The starting design was a nanobody modelled against a largely helical face of an HPt domain-containing protein from Vibrionales. All structures and binding outcomes here come from prediction, and none was measured.

Target: MLDIDALNAYLDNDREIIFAVLSVYQEDHGNALEEIQELVQQQDWGKLHFIVHTLKGILASFGEETATAALERVEQNTSNKLAPQTDDLSVIYSEVKIINQQIDDVLSTY

Starting nanobody: QGQLVESGGGLVQPGGSLRLSCADAGDTFSNFFMAWYRQAPGKERELVARIFLQRFEIYADFVKGRFTISRDNAKSTLYLQMNSLKPEDTAMYYCARPVGVREPTPYWGQGTRVTVSA

This is the structural model for those sequences.
């Protein structure tokens, strides 16, 4: 779950900057949950490694901790060519869905 | 990570131009924010420009269209093109990789000196 107030403060409460940053995330990573599910189904640990590494870095920059920690564990597994743990995937799917809804809600006020 | 190296500074006359470079701008997958800061003698560091996701540039008001931030992902290099330089632009210029919302202290380079004088 994002701390939207902390993110806004980090971006100087600048409405135009906040809109731009969240719009780019939605455009570039709004389908990340579906992409991760597909790569898990295909057992493509190489591509999964890259997508979870990228998403971890972005969410950590937003100050997110819960999905970030699960993404790190999946990143470690896939770097060793191992399957992700089911519990870690469940956290990612739940938290990324919440995060996407939070971002949609913020963008709907523009 | 501690490998941010700025270059391109020097002595230049008012109205001149310089192009600053910052090597090792980090991993392109994790490099959400990059910035240039400057610090004049006896003053605090101040933001000059930010770039988000290589797509959005944000400038301090004093820039007034004179500077351009950009990034070359293939070379992992951040740039600051500085035109129409003024004596008040004299400062040490630093490349910075901000950590994120919860960590206010960015990773800093060692800086490159820019001197603008007649």
């Amino acid at each position: 779950m994002l701390d939207i107030d902390a993110l806004n403060a980090y971006l100087d409460n600048d409405r135009e900057i906040i809109f731009a940053v969240l719009s780019v995330y939605q455009e570039d990573h709004g389908n990340a949950l579906e992409e991760i599910q597909e790569l898990v189904q295909q057992q493509d640990w190489g591509k999964l490694h890259f997508i979870v590494h990228t998403l971890k870095g972005i969410l950590a920059s937003f100050g997110e901790e819960t999905a970030t920690a699960a993404l790190e564990r999946v990143e470690q597994n896939t770097s060793n060519k191992l399957a992700p743990q089911t519990d870690d995937l469940s956290v990612i799917y739940s938290e990324v869905k919440i995060i996407n809804q939070q971002i949609d809600d913020v963008l709907s006020t523009y | 990570q501690g490998q941010l190296v700025e270059s391109g500074g020097g002595l230049v006359q008012p109205g001149g131009s310089l192009r600053l470079s910052c090597a090792d701008a980090g991993d392109t997958f994790s490099n959400f924010f990059m910035a240039w800061y400057r610090q004049a003698p006896g003053k605090e560091r101040e933001l000059v420009a930010r770039i988000f996701l290589q797509r959005f540039e944000i400038y301090a008001d004093f820039v007034k269209g004179r500077f351009t931030i950009s990034r070359d992902n293939a070379k992992s290099t951040l740039y600051l093109q500085m035109n129409s330089l003024k004596p008040e632009d004299t400062a040490m210029y630093y490349c910075a990789r901000p950590v994120g919302v919860r960590e206010p202290t960015p990773y800093w380079g060692q800086g490159t000196r820019v001197t603008v004088s007649a």

Numbering runs sequentially along each chain, not by an antibody scheme. CDR1 lay along the target helix carrying H53 to F62, while CDR2 covered the target's hydrophobic I17, A20, V21 and V24 and reached its acidic E27 and D28. In CDR3, V101 sat among the target's A6, L7, Y10 and F62 and made a backbone hydrogen bond with its S61.

## Round 1: F33K/R55I/G100W

Binder F33 rested on target Y10, R55 salt-bridged target E27 and D28, and G100 grazed target Y10 and S61. The predicted effect of replacing them was weaker binding. No reliable pose emerged, so the cost of lost contacts could not be separated from that of added bulk at position 100.

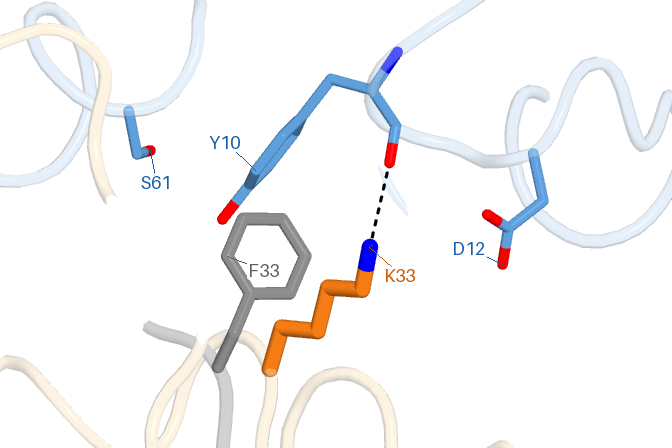
F33K near target Y10, D12 and S61, with the old side chain gray, the new one orange and target residues blue. Throughout, dashed lines are the polar contacts of just the one model drawn; the text goes by what most predictions agree on, which may be fewer bonds.

## Round 2: F32L/F52G/V99I

Binder F32 lay against target I58, S61 and F62, F52 covered target V21, and V99 brushed target S61. Relative to the starting design, the mutations weakened the modelled association. The pose was uncertain, though glycine at 52 plausibly left a hydrophobic patch uncovered.

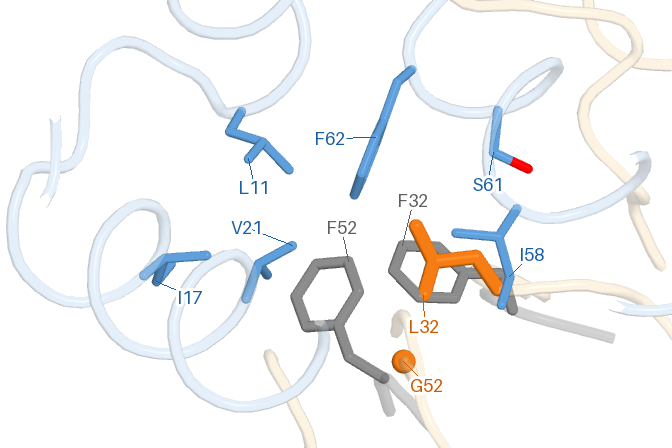
F32L/F52G with target V21, I58, S61 and F62.

## Round 3: F33S/R55M/G100K

These mutations replaced the ring on target Y10, the arginine paired with target E27 and D28, and the glycine near target S61. Incorporating them was predicted to reduce affinity. The binder could not be placed with confidence, leaving the cause open.

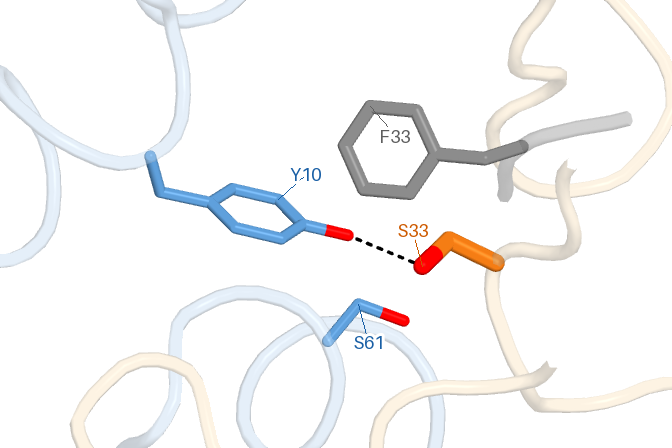
F33S beside target Y10 and S61.

## Round 4: F29Y/R102G

Binder F29 leaned on target F50, H53 and T54, while R102 hydrogen-bonded to the target's G63 backbone and paired with its E65. Under these mutations, the computed interface became neither clearly stronger nor weaker. The arginine may have been dispensable, but without a dependable pose that is tentative. The starting design was kept.

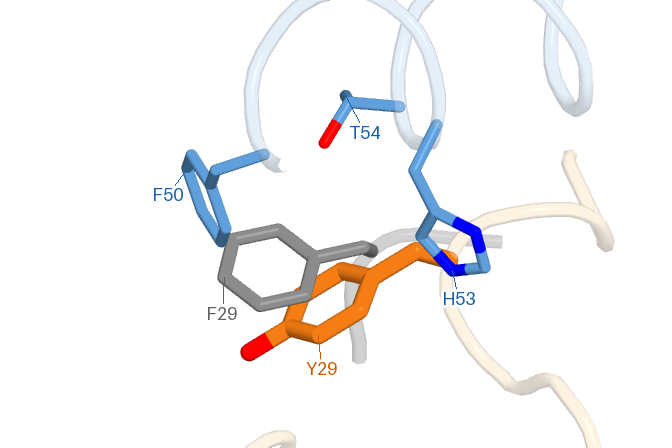
F29Y with target F50, H53 and T54.

## Round 5: D27G/R55Y/G100Y

Here the binder gave up D27, hydrogen-bonded to target H53, along with the salt-bridging R55 and the lightly contacting G100. The predicted outcome was a decline, with no trustworthy pose. As in rounds 1 and 3, R55 was removed while position 100 grew, so neither could be blamed alone.

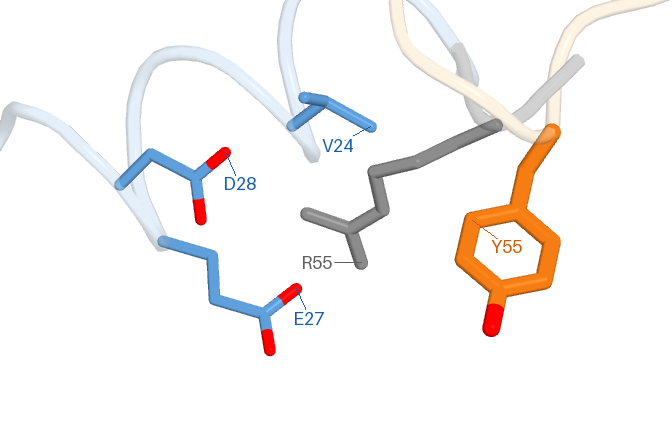
R55Y, laid onto the earlier design's pose, with target V24, E27 and D28.

## Round 6: S30N/N31S/P98L

Binder S30 and P98 only skimmed target H53 and Y10, respectively, and N31 had no consistent partner. With these mutations, the binder's modelled hold tightened, making this the best design so far. N30 settled against target G57 and hydrogen-bonded to its backbone, while S31 and L98 made little or no contact. The longer reach of the amide may have helped, although removing a proline could also have relaxed CDR3.

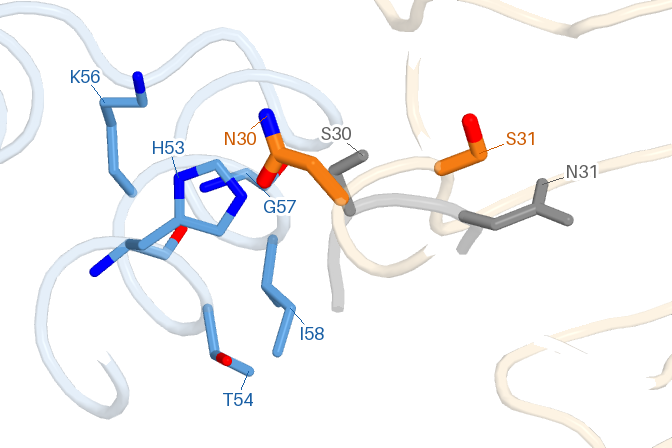
S30N/N31S beside target H53, T54, G57 and I58.

## Round 7: F32Y/R55M/F56A

Binder F32 touched target S61 and F62, R55 held its salt bridges, and F56 covered target I17 and A20. The mutations left predicted binding about as it was and were not kept. Y32 shifted to target G57 and I58, M55 scarcely reached target V24, and A56 retained target A20. New packing by binder F33 and F52 on target F62 may have offset the lost salt bridges.

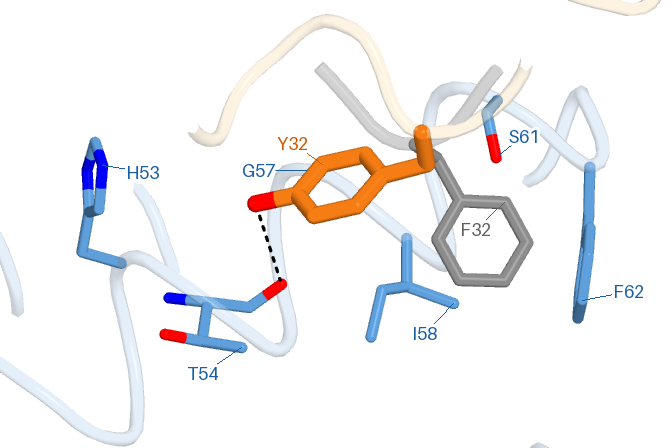
F32Y with target G57, I58, S61 and F62.

## Round 8: F56M/V101F/R102S

Binder F56 lay on target I17 and A20, V101 nestled among target A6, L7, Y10, F62 and G63, and R102 paired with target E65. Relative to the best design so far, the computed association weakened greatly, and no pose was convincing. Since other substitutions at 56 and 102 had been tolerated, I suspect the phenylalanine was too large for the valine's site.

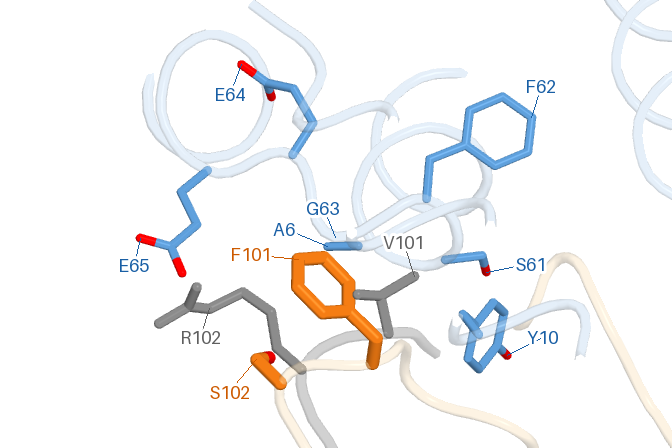
V101F/R102S with target A6, Y10, F62, G63 and E65.

## Round 9: V99A/G100D

Both binder residues made only glancing contact with target Y10 and S61. Incorporating the pair was predicted to boost affinity greatly, and it was carried forward. A99 formed a backbone hydrogen bond with target S61, though D100 hardly touched the target. Binder N30 gained hydrogen bonds to the backbone of target H53 and I58, and F32 reached target V24. The mutations probably helped by reseating the loops more than through their own side-chain contacts.

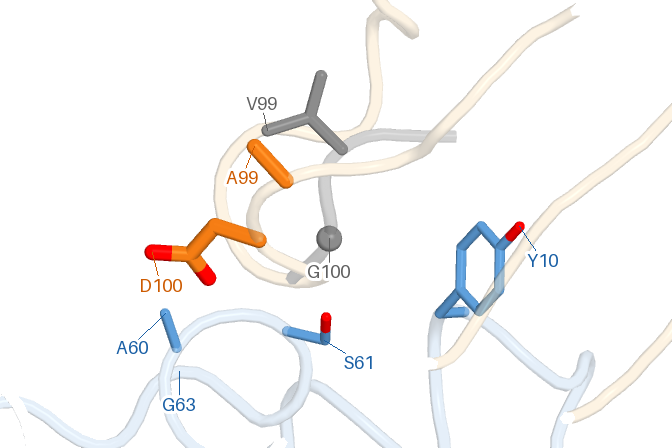
V99A/G100D near target Y10, A60, S61 and G63.

## Round 10: F32L/F56I/I58N

Binder F32 now spanned target V21, V24, Y25, I58 and F62, while binder F56 and I58 touched target A20 and I17, respectively. Under these mutations, the modelled interface became weaker. L32 kept only target I58, and binder N30 lost its hold on target H53 and G57. I56 spread across target A20, V21 and V24, and N58 stayed on target I17, so the loss seemed to lie in CDR1 in this combination.

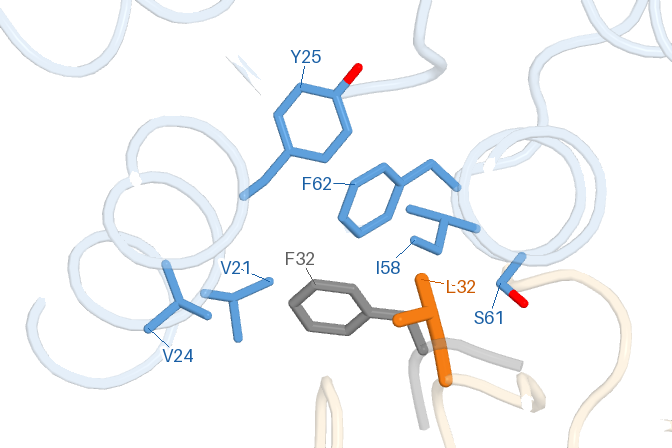
F32L among target V21, V24, Y25, I58 and F62.

## Round 11: R50Y/F56M/D100Y

The binder was changed at R50, on the fringe of target Y10 and L11, at F56, on target A20, and at D100, close to target A60, S61 and G63. The outcome for predicted binding was a steep decline. There was no reliable pose to explain it, although every large residue tried at 100 had come with a loss.

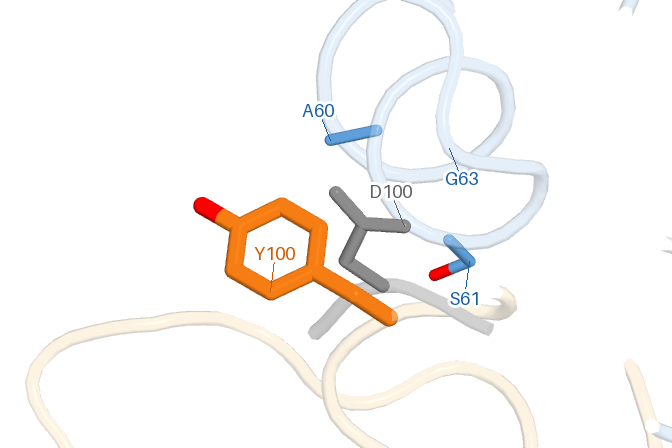
D100Y beside target A60, S61 and G63.

## Round 12: N30S/F52L/F56I

Binder N30 engaged target H53, G57 and I58, F52 covered target I17 and V21, and F56 touched target A20. With these mutations, the predicted hold was essentially unchanged, and the round 9 design stayed. S30 lost the hydrogen bonds and L52 kept only target V21, but I56 covered target A20, V21 and V24, and binder L53 gained target V21 and Y25. Gains in CDR2 may have balanced losses in CDR1.

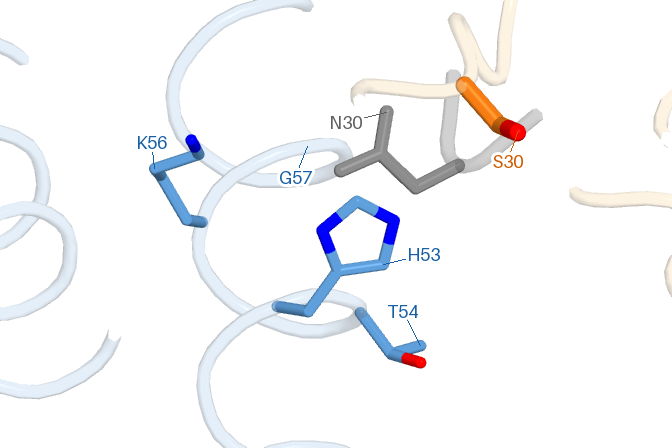
N30S with target H53, T54, K56 and G57.

## Round 13: N30S/L98P/D100S

Binder N30 hydrogen-bonded to the target backbone, L98 had come to rest on target Y10, and D100 remained peripheral. What these mutations did to computed binding was weaken it severely. S30 barely made contact, P98 left target Y10, and binder F32 lost target V21, V24 and Y25, although S100 met target Y10 and S61. Because N30S had been tolerated in round 12, the CDR3 mutations were the likelier cause.

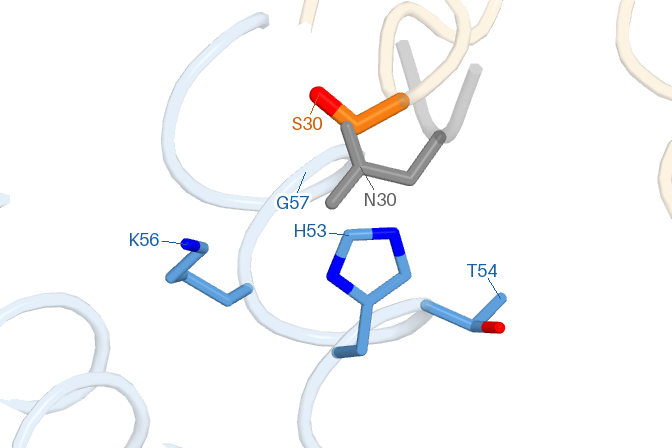
N30S alongside target H53, T54, K56 and G57.

## Round 14: F32L/F33E/P106F

Binder F32 packed broadly around target V21 and F62, F33 touched target L7, Y10, V21, S61 and F62, and P106 had no lasting contact. Relative to the best design so far, the mutations strengthened the predicted association and were kept. Target Y10 gained hydrogen bonds from binder E33 and R50, plus packing from F106, while L32 held target V21 and F62.

A tyrosine offers both a ring and a hydroxyl, and supplying aromatic and polar partners may have outweighed the hydrogen bonds that binder N30 lost. F32L had also appeared in losing combinations, so its own effect remained unclear.

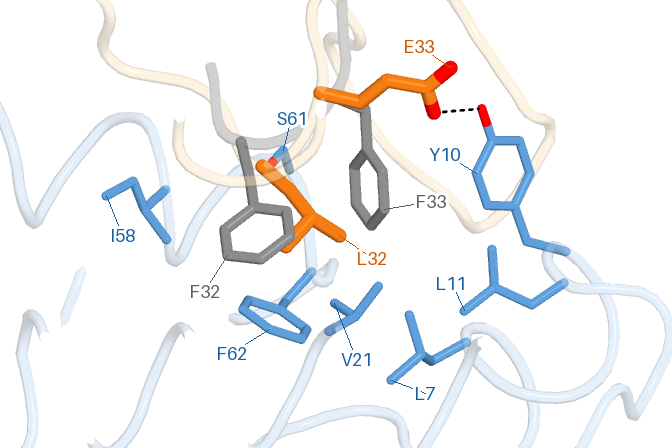
F32L/F33E with target L7, Y10, V21, S61 and F62.

## Round 15: F52M/V101Y/P104M

Binder F52 touched target L11 and V21, V101 occupied its site among target A6, L7, Y10 and F62, and P104 lay on target Y10. Incorporating the mutations was predicted to reduce affinity sharply. Each replacement kept those contacts, and Y101 even added a hydrogen bond to the target's D3 backbone. However, binder F106 lost target Y10 and L32 lost target V21. Bulk at 101 may have displaced them, but the contacts only partly explain so large a drop.

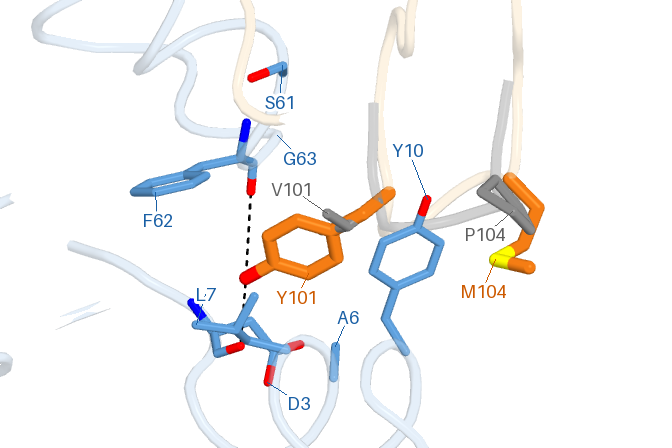
V101Y/P104M with target D3, A6, L7, Y10 and F62.

## Round 16: F52L/F56I/I58N

Binder F52 rested on target L11 and V21, F56 on target I17, A20 and V21, and binder I58 on target I17. Under these mutations, the computed interface became stronger, and all were carried forward. L52 kept target V21, binder L53 joined it there, and I56 covered target A20, V21 and V24, while N58 nearly let go of target I17. Branched aliphatic side chains may have fitted this helix better than rings, but only in context, since the same mutations had brought no gain in the combinations of rounds 10 and 12.

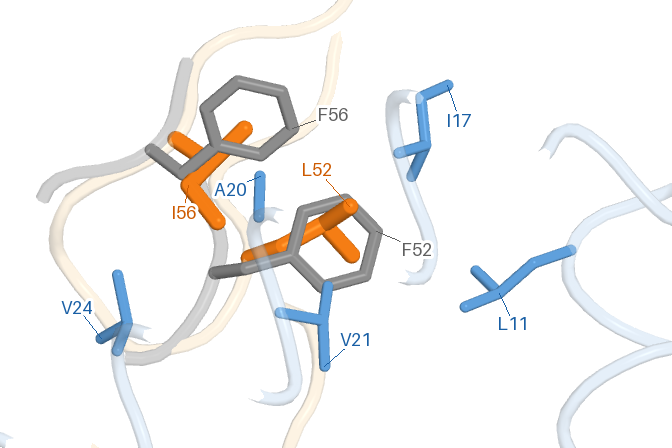
F52L/F56I against target L11, I17, A20, V21 and V24.

## Round 17: N30S/S31N/A99V

This change restored starting residues at binder N30, now on target T54, and at S31 and A99, both just grazing the region around target S61. The predicted outcome was no appreciable change, and the reversions were not adopted. S30 kept target T54, N31 stayed marginal, and V99 made a backbone hydrogen bond with target S61. These side chains apparently mattered little by then, hinting that G100D had been the more useful half of round 9.

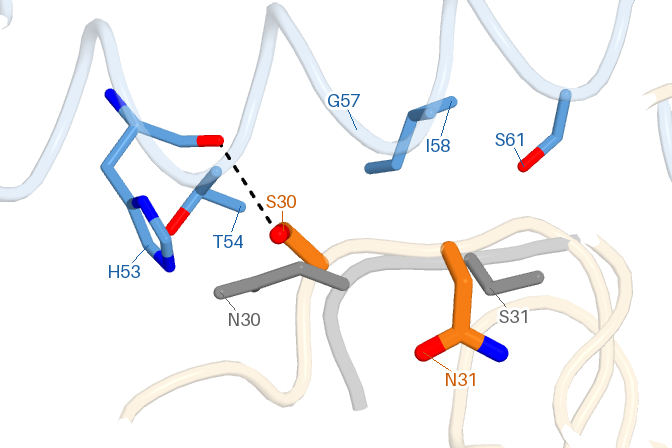
N30S/S31N near target T54, G57, I58 and S61.

## Round 18: L98N/V101L/F106V

Binder L98, V101 and F106 all pressed on target Y10, with V101 also meeting target A6, L7 and F62. With these mutations, the modelled hold loosened markedly. N98 stayed on target Y10 and hydrogen-bonded to the target's S61 backbone, and L101 kept the valine's contacts, but binder positions 104 and 106 both lost Y10. Thinner packing around that tyrosine, perhaps compounded by extra bulk at 101, was the likely cost.

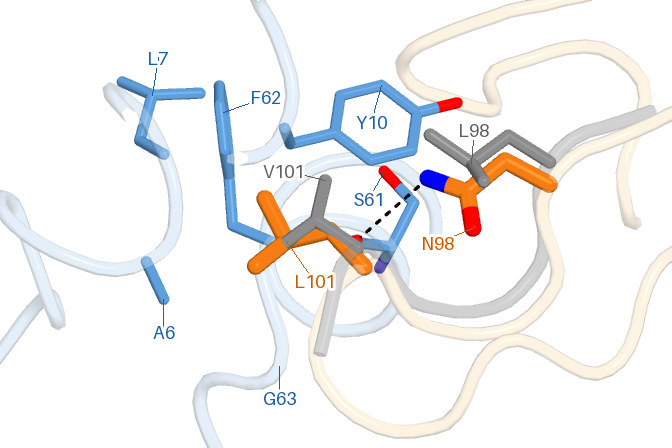
L98N/V101L with target A6, L7, Y10, S61 and F62.

## The resulting design and what the target favors

The best design overall came from round 16 and was predicted to bind far better than the start. It carried S30N/N31S/F32L/F33E/F52L/F56I/I58N/P98L/V99A/G100D/P106F, and its interface was modelled with confidence.

Final nanobody: QGQLVESGGGLVQPGGSLRLSCADAGDTFNSLEMAWYRQAPGKERELVARILLQRIENYADFVKGRFTISRDNAKSTLYLQMNSLKPEDTAMYYCARLADVREPTFYWGQGTRVTVSA

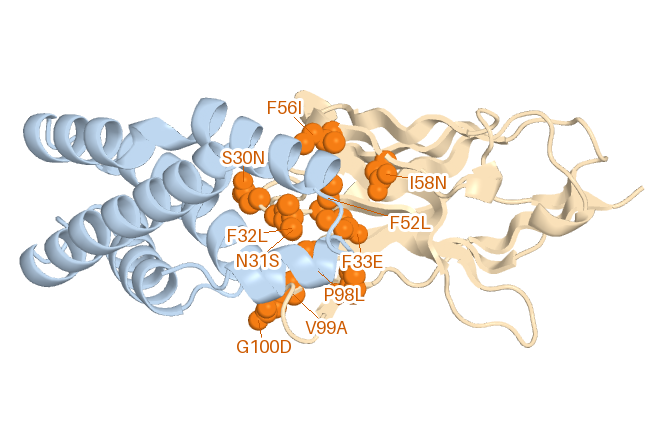
The final complex, with the target pale blue, the binder pale orange and side chains that differ from the start as orange spheres.

Mutations always came in groups, so preferences at single positions are inferences. The predictions favor surrounding target Y10 with hydrophobic binder residues (L98, V101, P104 and F106) and giving it a hydrogen-bond partner such as E33. They also favor branched aliphatic side chains at binder 32, 52, 53 and 56, covering the target's A20, V21, V24, Y25 and F62, with backbone hydrogen bonds from binder 32 and 101 to target S61.

At the rim, binder D27 meets target H53, and R55 and R102 complement the target's E27, D28 and E65, although each arginine was replaced in one combination without clear predicted cost. CDR3 looks less forgiving. There the predictions favor aspartate at 100 and valine at 101, and they argue against bulky residues at either position or stripping away the packing around target Y10.